How do you hold on to a surface that is greasy in the middle and charged around the edges? That is the problem posed here by the target, a RusA family crossover junction endodeoxyribonuclease from Clostridia. Enzymes of this family cut Holliday junctions, the four-way DNA structures formed during recombination. The binder is a nanobody, a single antibody domain that reaches its target mostly through three loops, CDR1 to CDR3. Every structure and every verdict on binding below is computed; nothing has been measured.

Target sequence: MAKFKPSEPYKSGVRLITKWCFPRGKHQDGEYRTTKPDTDNLQKMLKDCMTALGFWSDDAFVASEICEKFWAEVSGIYIKVEML
Starting nanobody: QVQLVESGGGLVQAGDSLRLSCAASGRTVSDLNMAWFRQAPGKEREFVAAILSIGDSIYYADSVRGRFTISKDNAKNTVNLRMNSLKSEDTAIYYCAADDGIMIGAPTFQEFYAYWGQGTQVTVSS

A model of the two together, with the target as the first chain:
């Protein structure tokens, strides 16, 4: 994560796009996950981390969020920050 | 804006090797997540391999692991797919894909990739 932070914190509004991919077990690859953890908890944890790393001075700059969670063959996280 | 152009496809026999190349323009491949997908006739497009911008992490579909090798060539700004021990099941149109988001794992969904090439046909005869 730190490798991808901007050299200066974002100073204007941003859109945070995240896609959380969990190990699928018996679920189909790419199926939406509709069980815990909750998306708002995932986003809070990520934004706290990104604030501590210096992506922005305050997560209030995140004016737009798109958060999805999936079951996946290969787990991981997709993150994109778009300036508004 | 990123443009991707695949090359290197063709007709080969089972057991043969091919090398696909994807030339990128508009951005350097070192800053991109790069992937190969393929689509056989009558089937959904499926993930083949990826090399991510973070740590140059490499992922393969189980069906190609051990036979295919993905690599970047920063000097030529290309991503390559060396395909060994080809099987008839590998017959497909192979697409190069790219995205500039942050991927920490999870490279396998075509919806995560913003930029796509036109595809190159690979046909493996038995």
């Amino acid at each position: 994560m730190a490798k991808f932070k901007p050299s200066e914190p974002y100073k204007s509004g941003v859109r945070l796009i995240t896609k959380w991919c969990f190990p699928r077990g018996k679920h189909q690859d790419g199926e939406y996950r509709t069980t815990k953890p909750d998306t708002d908890n995932l986003q809070k944890m990520l934004k706290d981390c990104m604030t501590a790393l210096g992506f922005w001075s305050d997560d209030a700059f995140v004016a737009s969020e798109i958060c999805e969670k999936f079951w996946a063959e290969v787990s991981g996280i997709y993150i994109k920050v778009e300036m508004l | 804006q990123v443009q991707l152009v695949e090359s290197g496809g063709g007709l080969v026999q089972a057991g043969d090797s091919l090398r696909l190349s994807c030339a990128a323009s508009g951005r350097t491949v070192s800053d991109l997540n790069m992937a190969w997908f393929r689509q056989a006739p009558g089937k959904e497009r499926e993930f083949v391999a990826a090399i991510l911008s973070i740590g140059d992490s490499i992922y393969y579909a189980d069906s190609v692991r051990g036979r295919f090798t993905i690599s970047k060539d920063n000097a030529k700004n290309t991503v390559n797919l060396r395909m060994n021990s080809l099987k008839s099941e590998d017959t497909a149109i192979y697409y190069c894909a790219a995205d500039d988001g942050i991927m920490i794992g999870a490279p396998t969904f075509q919806e995560f990739y913003a930029y796509w090439g036109q595809g190159t046909q690979v046909t493996v005869s038995s």

Residues are counted sequentially along each chain as shown, not by an antibody numbering scheme.

The target's site centers on a strand running through Gly76, Ile77, Tyr78, Ile79 and Lys80. Nonpolar side chains lie around it: Met1 and Phe4 on one side, Val74 on another. Lys3, Lys19 and Lys80 add positive charge, and Asp29 adds negative charge.

In the starting model, the binder's CDR3 lies along this strand. Its Ile102, Ile104 and Ala106 form backbone-to-backbone hydrogen bonds with the target's Ile79, Ile77 and Ser75. Binder residues Met103, Phe109 and Phe112 add nonpolar contact, Asp99 hydrogen-bonds to Tyr78, and Asp100 forms a salt bridge with Lys80. From CDR2, Ile54 reaches Phe4 and Tyr59 reaches Val74.

Each mutant below is built on the parent sequence, meaning the best design so far by prediction. Before reading past each heading, try to guess the outcome.

## I104W

Binding after I104W is predicted to be weaker, so the parent sequence stays as it is. Position 104 is in CDR3. The parent's isoleucine packs against the target's Met1 and shares a backbone hydrogen bond with Ile77. The modelled tryptophan keeps both. Tryptophan is much bulkier than isoleucine, but the listed contacts show no cost from that, and they don't explain the result.

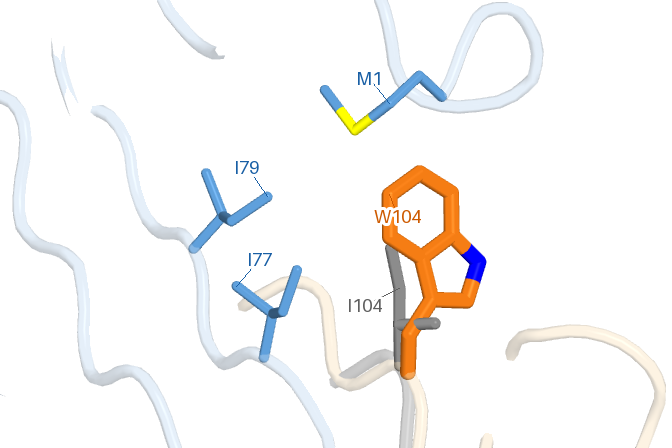
I104W beside target residues Met1, Ile77 and Ile79, with the old side chain in gray, the new one in orange and the target in blue. Only one of the repeated predictions is pictured each time, with dashes for its possible hydrogen bonds; the description keeps to bonds found in a majority of the models.

## D99I/T108Y

Flag on D99I/T108Y: possible affinity loss, and a large one in the prediction. The parent sequence is kept. Both positions are in CDR3. Asp99 hydrogen-bonds to the target's Tyr78 and packs against it, while Thr108 touches Val74. The model finds no reliable placement for this mutant, so its new contacts can't be read. One likely factor is that isoleucine's hydrocarbon side chain cannot replace the hydrogen bond made by Asp99. The mutations come together, so their shares are unknown.

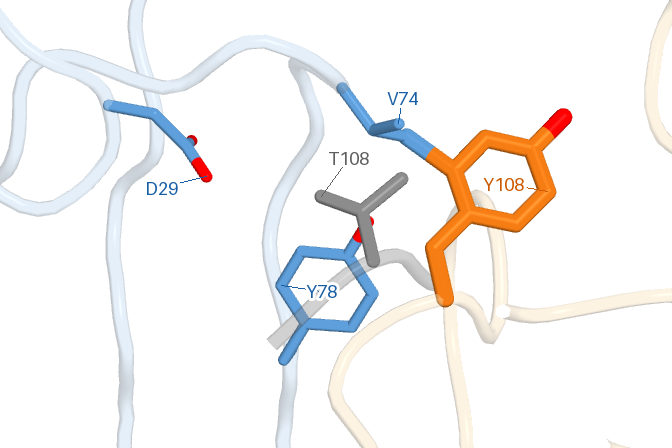
T108Y beside target residues Asp29, Val74 and Tyr78.

## A106V

If you make A106V in this binder, predicted binding to the target goes down, and the parent sequence stands. Ala106, in CDR3, packs against the target's Cys21 and Gly76 while its backbone hydrogen-bonds with that of Ser75. With valine, the predicted complex is too uncertain to show what replaces these contacts. Valine is larger than alanine, so a plausible reading is that there is little spare room here.

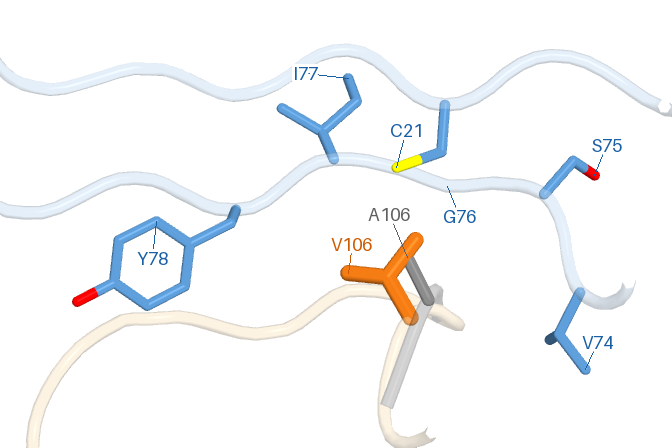
A106V beside target residues Cys21, Val74, Ser75, Gly76, Ile77 and Tyr78.

## M103F

If M103F is made, binding to the target is likely to be much poorer, according to the prediction. The mutation is not carried forward. Met103 sits in CDR3 and packs against the target's Tyr78. Phenylalanine is also nonpolar, and an aromatic ring facing tyrosine might sound like an upgrade, yet the model no longer gives a dependable complex. The inference is that methionine's flexible chain suits this spot better than a rigid ring.

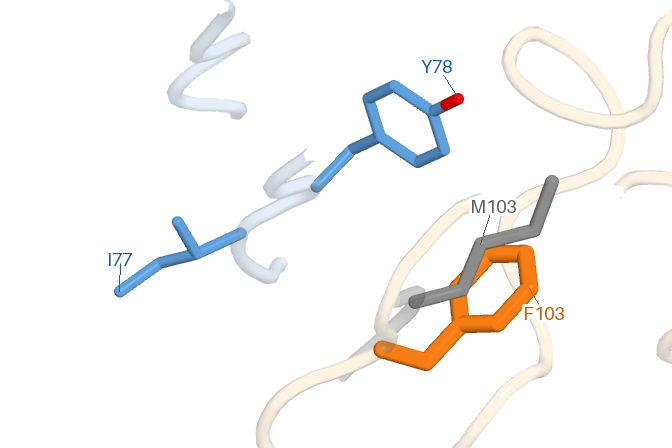
M103F beside target residues Ile77 and Tyr78.

## D99Y/F112W

D99Y/F112W leaves the nanobody a much weaker binder, by prediction, and the parent sequence is unchanged. Both mutations are in CDR3. Asp99 supplies the hydrogen bond to the target's Tyr78, and Phe112 packs across Lys19, Cys21 and Tyr78. The mutant has no trustworthy modelled pose. Both new side chains are larger than the old ones, so crowding is a reasonable suspicion, but the pair cannot show which mutation matters more.

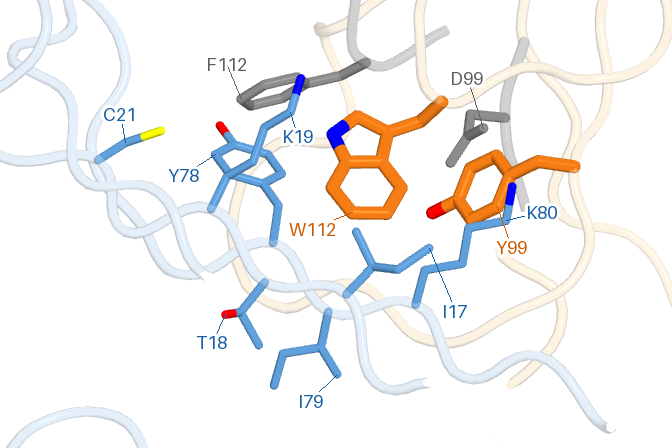
D99Y and F112W beside target residues Ile17, Thr18, Lys19, Cys21, Tyr78, Ile79 and Lys80.

## I54F

Binding after I54F is predicted to be stronger, and the mutation joins the parent sequence. Position 54 is in CDR2, where isoleucine packs against the target's Phe4. Phenylalanine packs against the same residue, so the list of partners does not change. What changes is the kind of contact: a flat aromatic ring now meets another aromatic ring, which probably suits Phe4 better than a branched aliphatic chain.

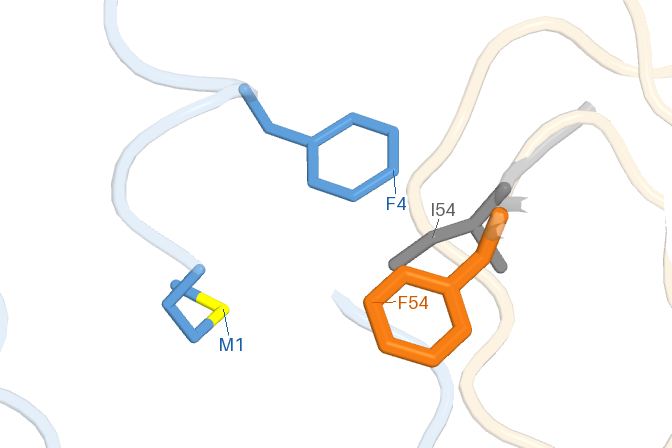
I54F beside target residues Met1 and Phe4.

## S53N/D100T

Flag on S53N/D100T: possible affinity gain, a plain one in the prediction. Both mutations are carried forward. In CDR2, Ser53 makes only marginal contact with the target's Phe4. Asn53 packs against Phe4 properly, and its backbone hydrogen-bonds to Lys3. In CDR3, Asp100 gives up its salt bridge with Lys80, and Thr100 makes a hydrogen bond to that lysine instead. The added CDR2 contacts may outweigh the lost charge pairing, but neither mutation is tested alone.

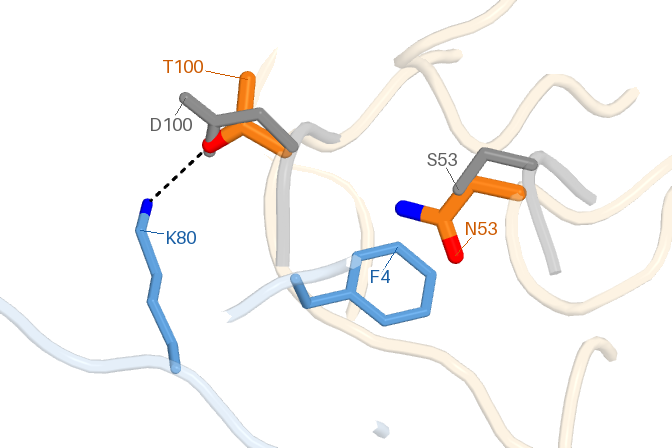
S53N and D100T beside target residues Phe4 and Lys80.

## F109L/F112Q

If you make F109L/F112Q in this binder, predicted binding to the target goes down sharply. The parent sequence remains in place. Both residues are CDR3 phenylalanines. Phe109 packs against the target's Cys21, Asp29, Gly30 and Ala72, and Phe112 against Lys19, Cys21 and Tyr78. The mutant yields no confident complex. Removing two aromatic rings at once, one of them for a polar side chain, probably strips away much of the nonpolar contact, though the blame cannot be divided.

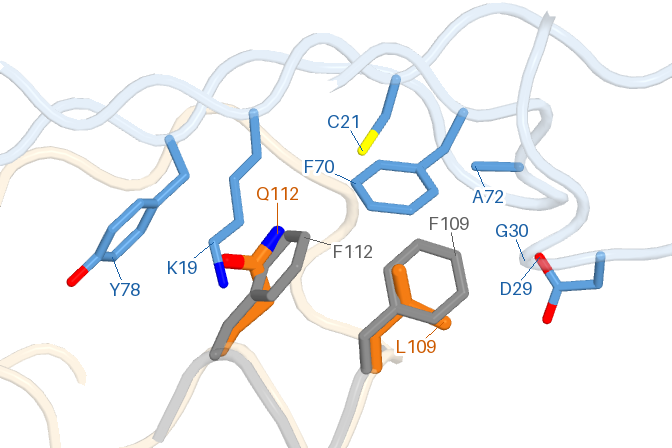
F109L and F112Q, laid onto the earlier design's pose, beside target residues Lys19, Cys21, Asp29, Gly30, Phe70, Ala72 and Tyr78.

## G101A

If G101A is made, binding to the target is likely to be better, the prediction says, and the parent sequence takes it up. Gly101 is in CDR3, near the target's Tyr78, Ile79 and Lys80 but scarcely in contact with them. Alanine adds a single methyl group, which packs against Tyr78 and Lys80. This is a lone mutation, so the predicted gain belongs to it. A small nonpolar group seems to fill space that glycine leaves empty.

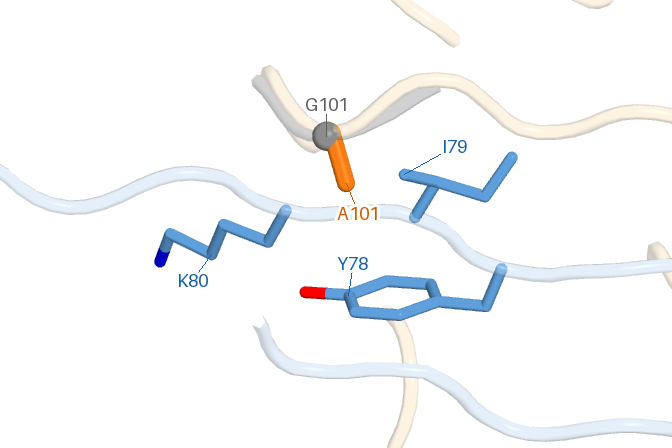
G101A beside target residues Tyr78, Ile79 and Lys80.

## F54R/P107R

F54R/P107R leaves the nanobody a much weaker binder, by prediction, so neither mutation is kept. Arg54, in CDR2, still packs against the target's Phe4, but Arg107, in CDR3, loses the contact that Pro107 makes with Val74. Elsewhere, Asn53 lets go of Phe4, Tyr59 of Val74 and Ile102 of Met1. A new salt bridge between Asp99 and Lys80 does not rescue the prediction. Placing two charged side chains where nonpolar ones sat is the likely problem, with the shares unresolved.

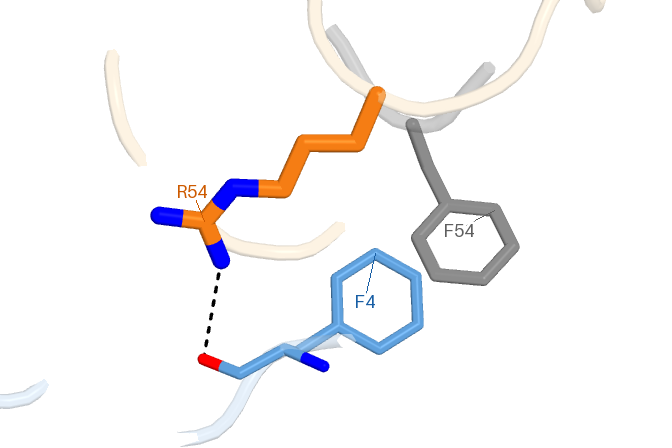
F54R beside target residue Phe4, with the old binder laid onto the new pose.

## F109Y

Binding after F109Y is predicted to be much weaker, and the parent sequence holds. This CDR3 mutation adds just one hydroxyl group to the ring. Tyr109 gains hydrogen bonds to the target's Asp29 and to the backbone of Glu73, but gives up packing against Cys21 and Gly30. Asp99 also loses its hydrogen bond to Tyr78. It seems that the new polar contacts do not repay what is lost.

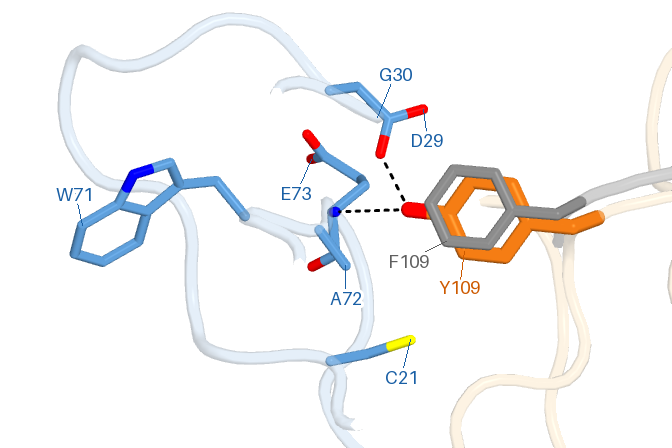
F109Y beside target residues Cys21, Asp29, Gly30, Trp71, Ala72 and Glu73.

## N53R/A106G

Flag on N53R/A106G: possible affinity loss, again a large one in the prediction. The parent sequence is retained. In CDR2, Arg53 holds neither Lys3 nor Phe4 of the target, both of which Asn53 contacts. In CDR3, Gly106 keeps the backbone hydrogen bond with Ser75 but no longer packs against Cys21 and Gly76. Contacts to Val74 from Tyr59 and Pro107 disappear too. Arginine and Lys3 carry like charges, which may push position 53 away, but the effect of A106G is not separated.

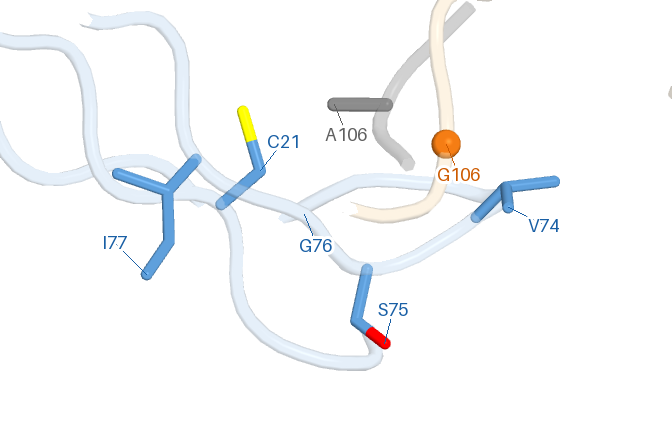
A106G beside target residues Cys21, Val74, Ser75, Gly76 and Ile77.

## Y59F/F112W

If you make Y59F/F112W in this binder, predicted binding to the target goes down by a large margin. The parent sequence stays. Phe59, in CDR2, loses the contact that Tyr59 makes with the target's Val74. Trp112, in CDR3, abandons Cys21 but gathers new neighbors in Ile17, Ile79 and Lys80, including a hydrogen bond from its own backbone to Lys80. Asp99 loses its bond to Tyr78. The larger tryptophan may disturb the surrounding fit, although Y59F could contribute as well.

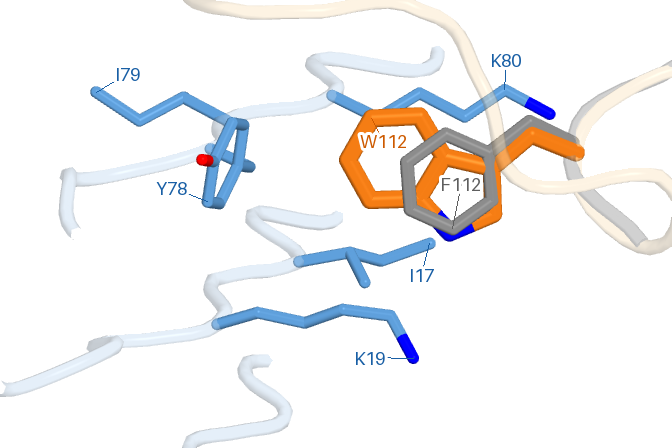
F112W beside target residues Ile17, Lys19, Tyr78, Ile79 and Lys80, with the old binder laid onto the new pose.

## S30V/I102D

If S30V/I102D is made, binding to the target is likely to be far poorer in the model's estimate. Neither mutation is adopted. Ser30, in CDR1, has only a glancing contact with the target's Lys3. Ile102, in CDR3, packs among Met1, Phe4, Phe55 and Ile79 and pairs its backbone with that of Ile79. The mutant's pose is unreliable. A negative charge among those nonpolar side chains is the likelier cause, but S30V is not tested separately.

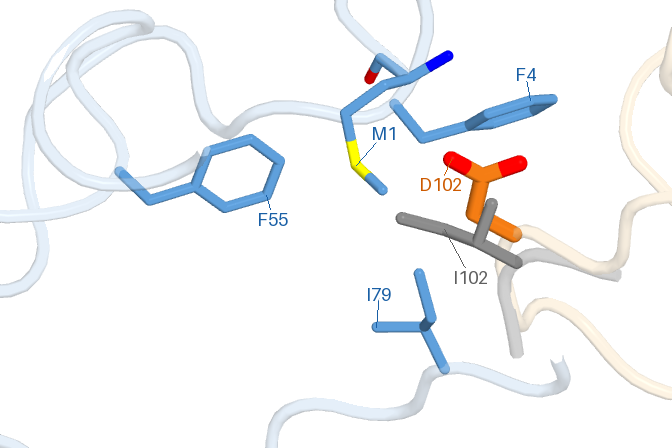
I102D beside target residues Met1, Phe4, Phe55 and Ile79.

## M103S/F109D

M103S/F109D leaves the nanobody a much weaker binder, by prediction, and the parent sequence carries on unchanged. In CDR3, Met103 packs against the target's Tyr78, and Phe109 covers Cys21, Asp29, Gly30 and Ala72. No dependable complex emerges for the mutant. Asp109 would bring a negative charge toward the target's own Asp29, a plausible source of repulsion, while the part played by M103S remains open.

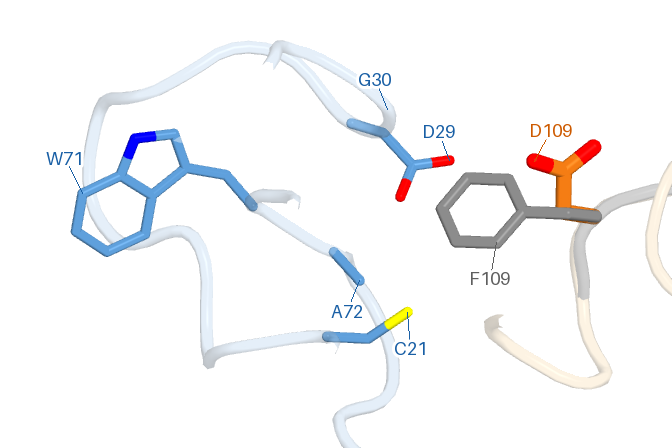
F109D, laid onto the earlier design's pose, beside target residues Cys21, Asp29, Gly30, Trp71 and Ala72.

## F54I

Binding after F54I is predicted to be weaker, so Phe54 stays in the parent sequence. This mutation restores the starting residue at the CDR2 position, now alongside the other accepted changes. Isoleucine still packs against the target's Phe4, just as phenylalanine does. The contact list alone does not separate the two, but the result agrees with the earlier I54F mutant: an aromatic side chain appears to suit Phe4 better.

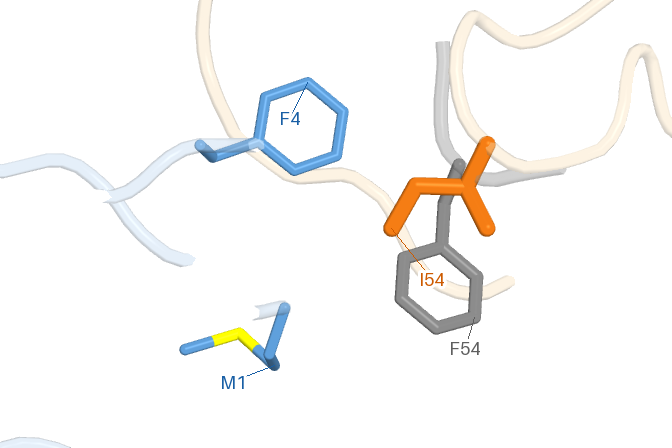
F54I beside target residues Met1 and Phe4.

## A106V in the current parent sequence

Flag on A106V: possible affinity loss, predicted to be large in this newer background. The parent sequence is kept. This time the contacts are visible. Val106 packs against more of the target, touching Cys21, Gly76, Ile77 and Tyr78, but loses the backbone hydrogen bond with Ser75. Nearby, Thr108 drops Val74 and Phe109 drops Cys21. Asp99 gains a salt bridge with Lys80, without rescuing the prediction. The bulkier side chain probably upsets the fit of CDR3 around it.

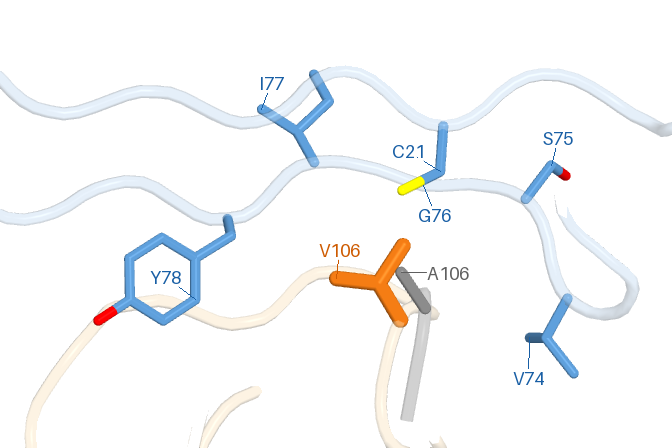
A106V in the later parent sequence, beside target residues Cys21, Val74, Ser75, Gly76, Ile77 and Tyr78.

## I104L

If you make I104L in this binder, predicted binding to the target goes down, and Ile104 is retained. In CDR3, the isoleucine shares a backbone hydrogen bond with the target's Ile77. Leucine keeps that bond and adds packing against Met1 and Ile77, so on paper it looks like an improvement. The contacts do not explain the drop. Leucine and isoleucine are equal in size and differ only in branching, so the prediction is sensitive to shape here.

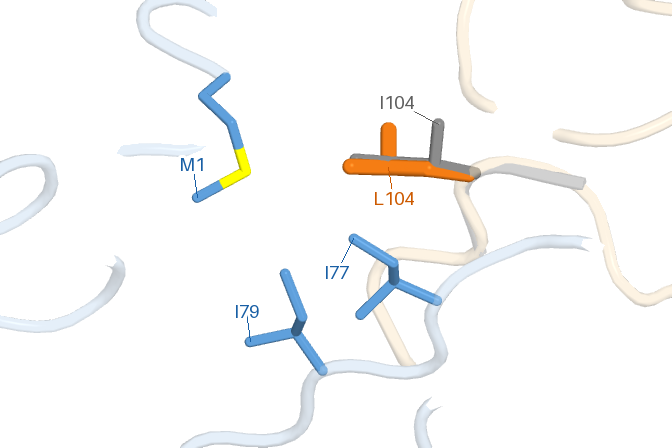
I104L beside target residues Met1, Ile77 and Ile79.

## The best design

The best design by prediction carries S53N, I54F, D100T and G101A, and its computed binding is far stronger than that of the starting nanobody.

Best nanobody: QVQLVESGGGLVQAGDSLRLSCAASGRTVSDLNMAWFRQAPGKEREFVAAILNFGDSIYYADSVRGRFTISKDNAKNTVNLRMNSLKSEDTAIYYCAADTAIMIGAPTFQEFYAYWGQGTQVTVSS

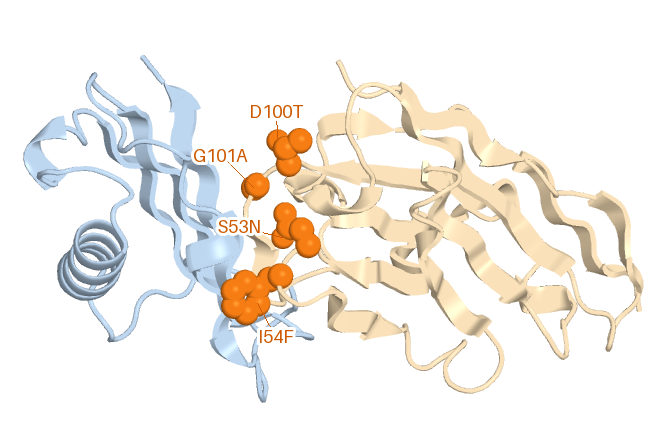
The whole complex, with the target in pale blue, the binder in pale orange, and the side chains that differ from the start as orange spheres.

## What this target wants from a binder

The predictions favor a CDR3 that lies along the target's strand, with backbone hydrogen bonds from binder positions 102, 104 and 106. Position 104 favors isoleucine over both tryptophan and leucine, for reasons the contacts leave unclear. Position 106 favors alanine: valine fares worse in both parents, and glycine appears only in a losing pair. Position 101 favors alanine's small methyl group over bare glycine.

Around that strand, the predictions favor nonpolar side chains. Position 54 wants an aromatic ring against Phe4, and position 103 wants methionine rather than phenylalanine. Position 109 wants phenylalanine, since even tyrosine costs a great deal. Phe112 and Ile102 also look worth keeping, though their replacements were only tried in pairs. Asn53 and Thr100 arrive together, so their shared gain cannot be divided.

What to avoid, with the same caution about pairs, is charge in the nonpolar patches, arginine near Lys3, and extra bulk where CDR3 already fits closely. Asp99 seems best left alone, as both of its replacements appear in losing pairs. Finally, count contacts with care: several mutants gain a hydrogen bond, a salt bridge or more packing and are still predicted to bind less well. A new contact helps only if the rest of the interface survives it.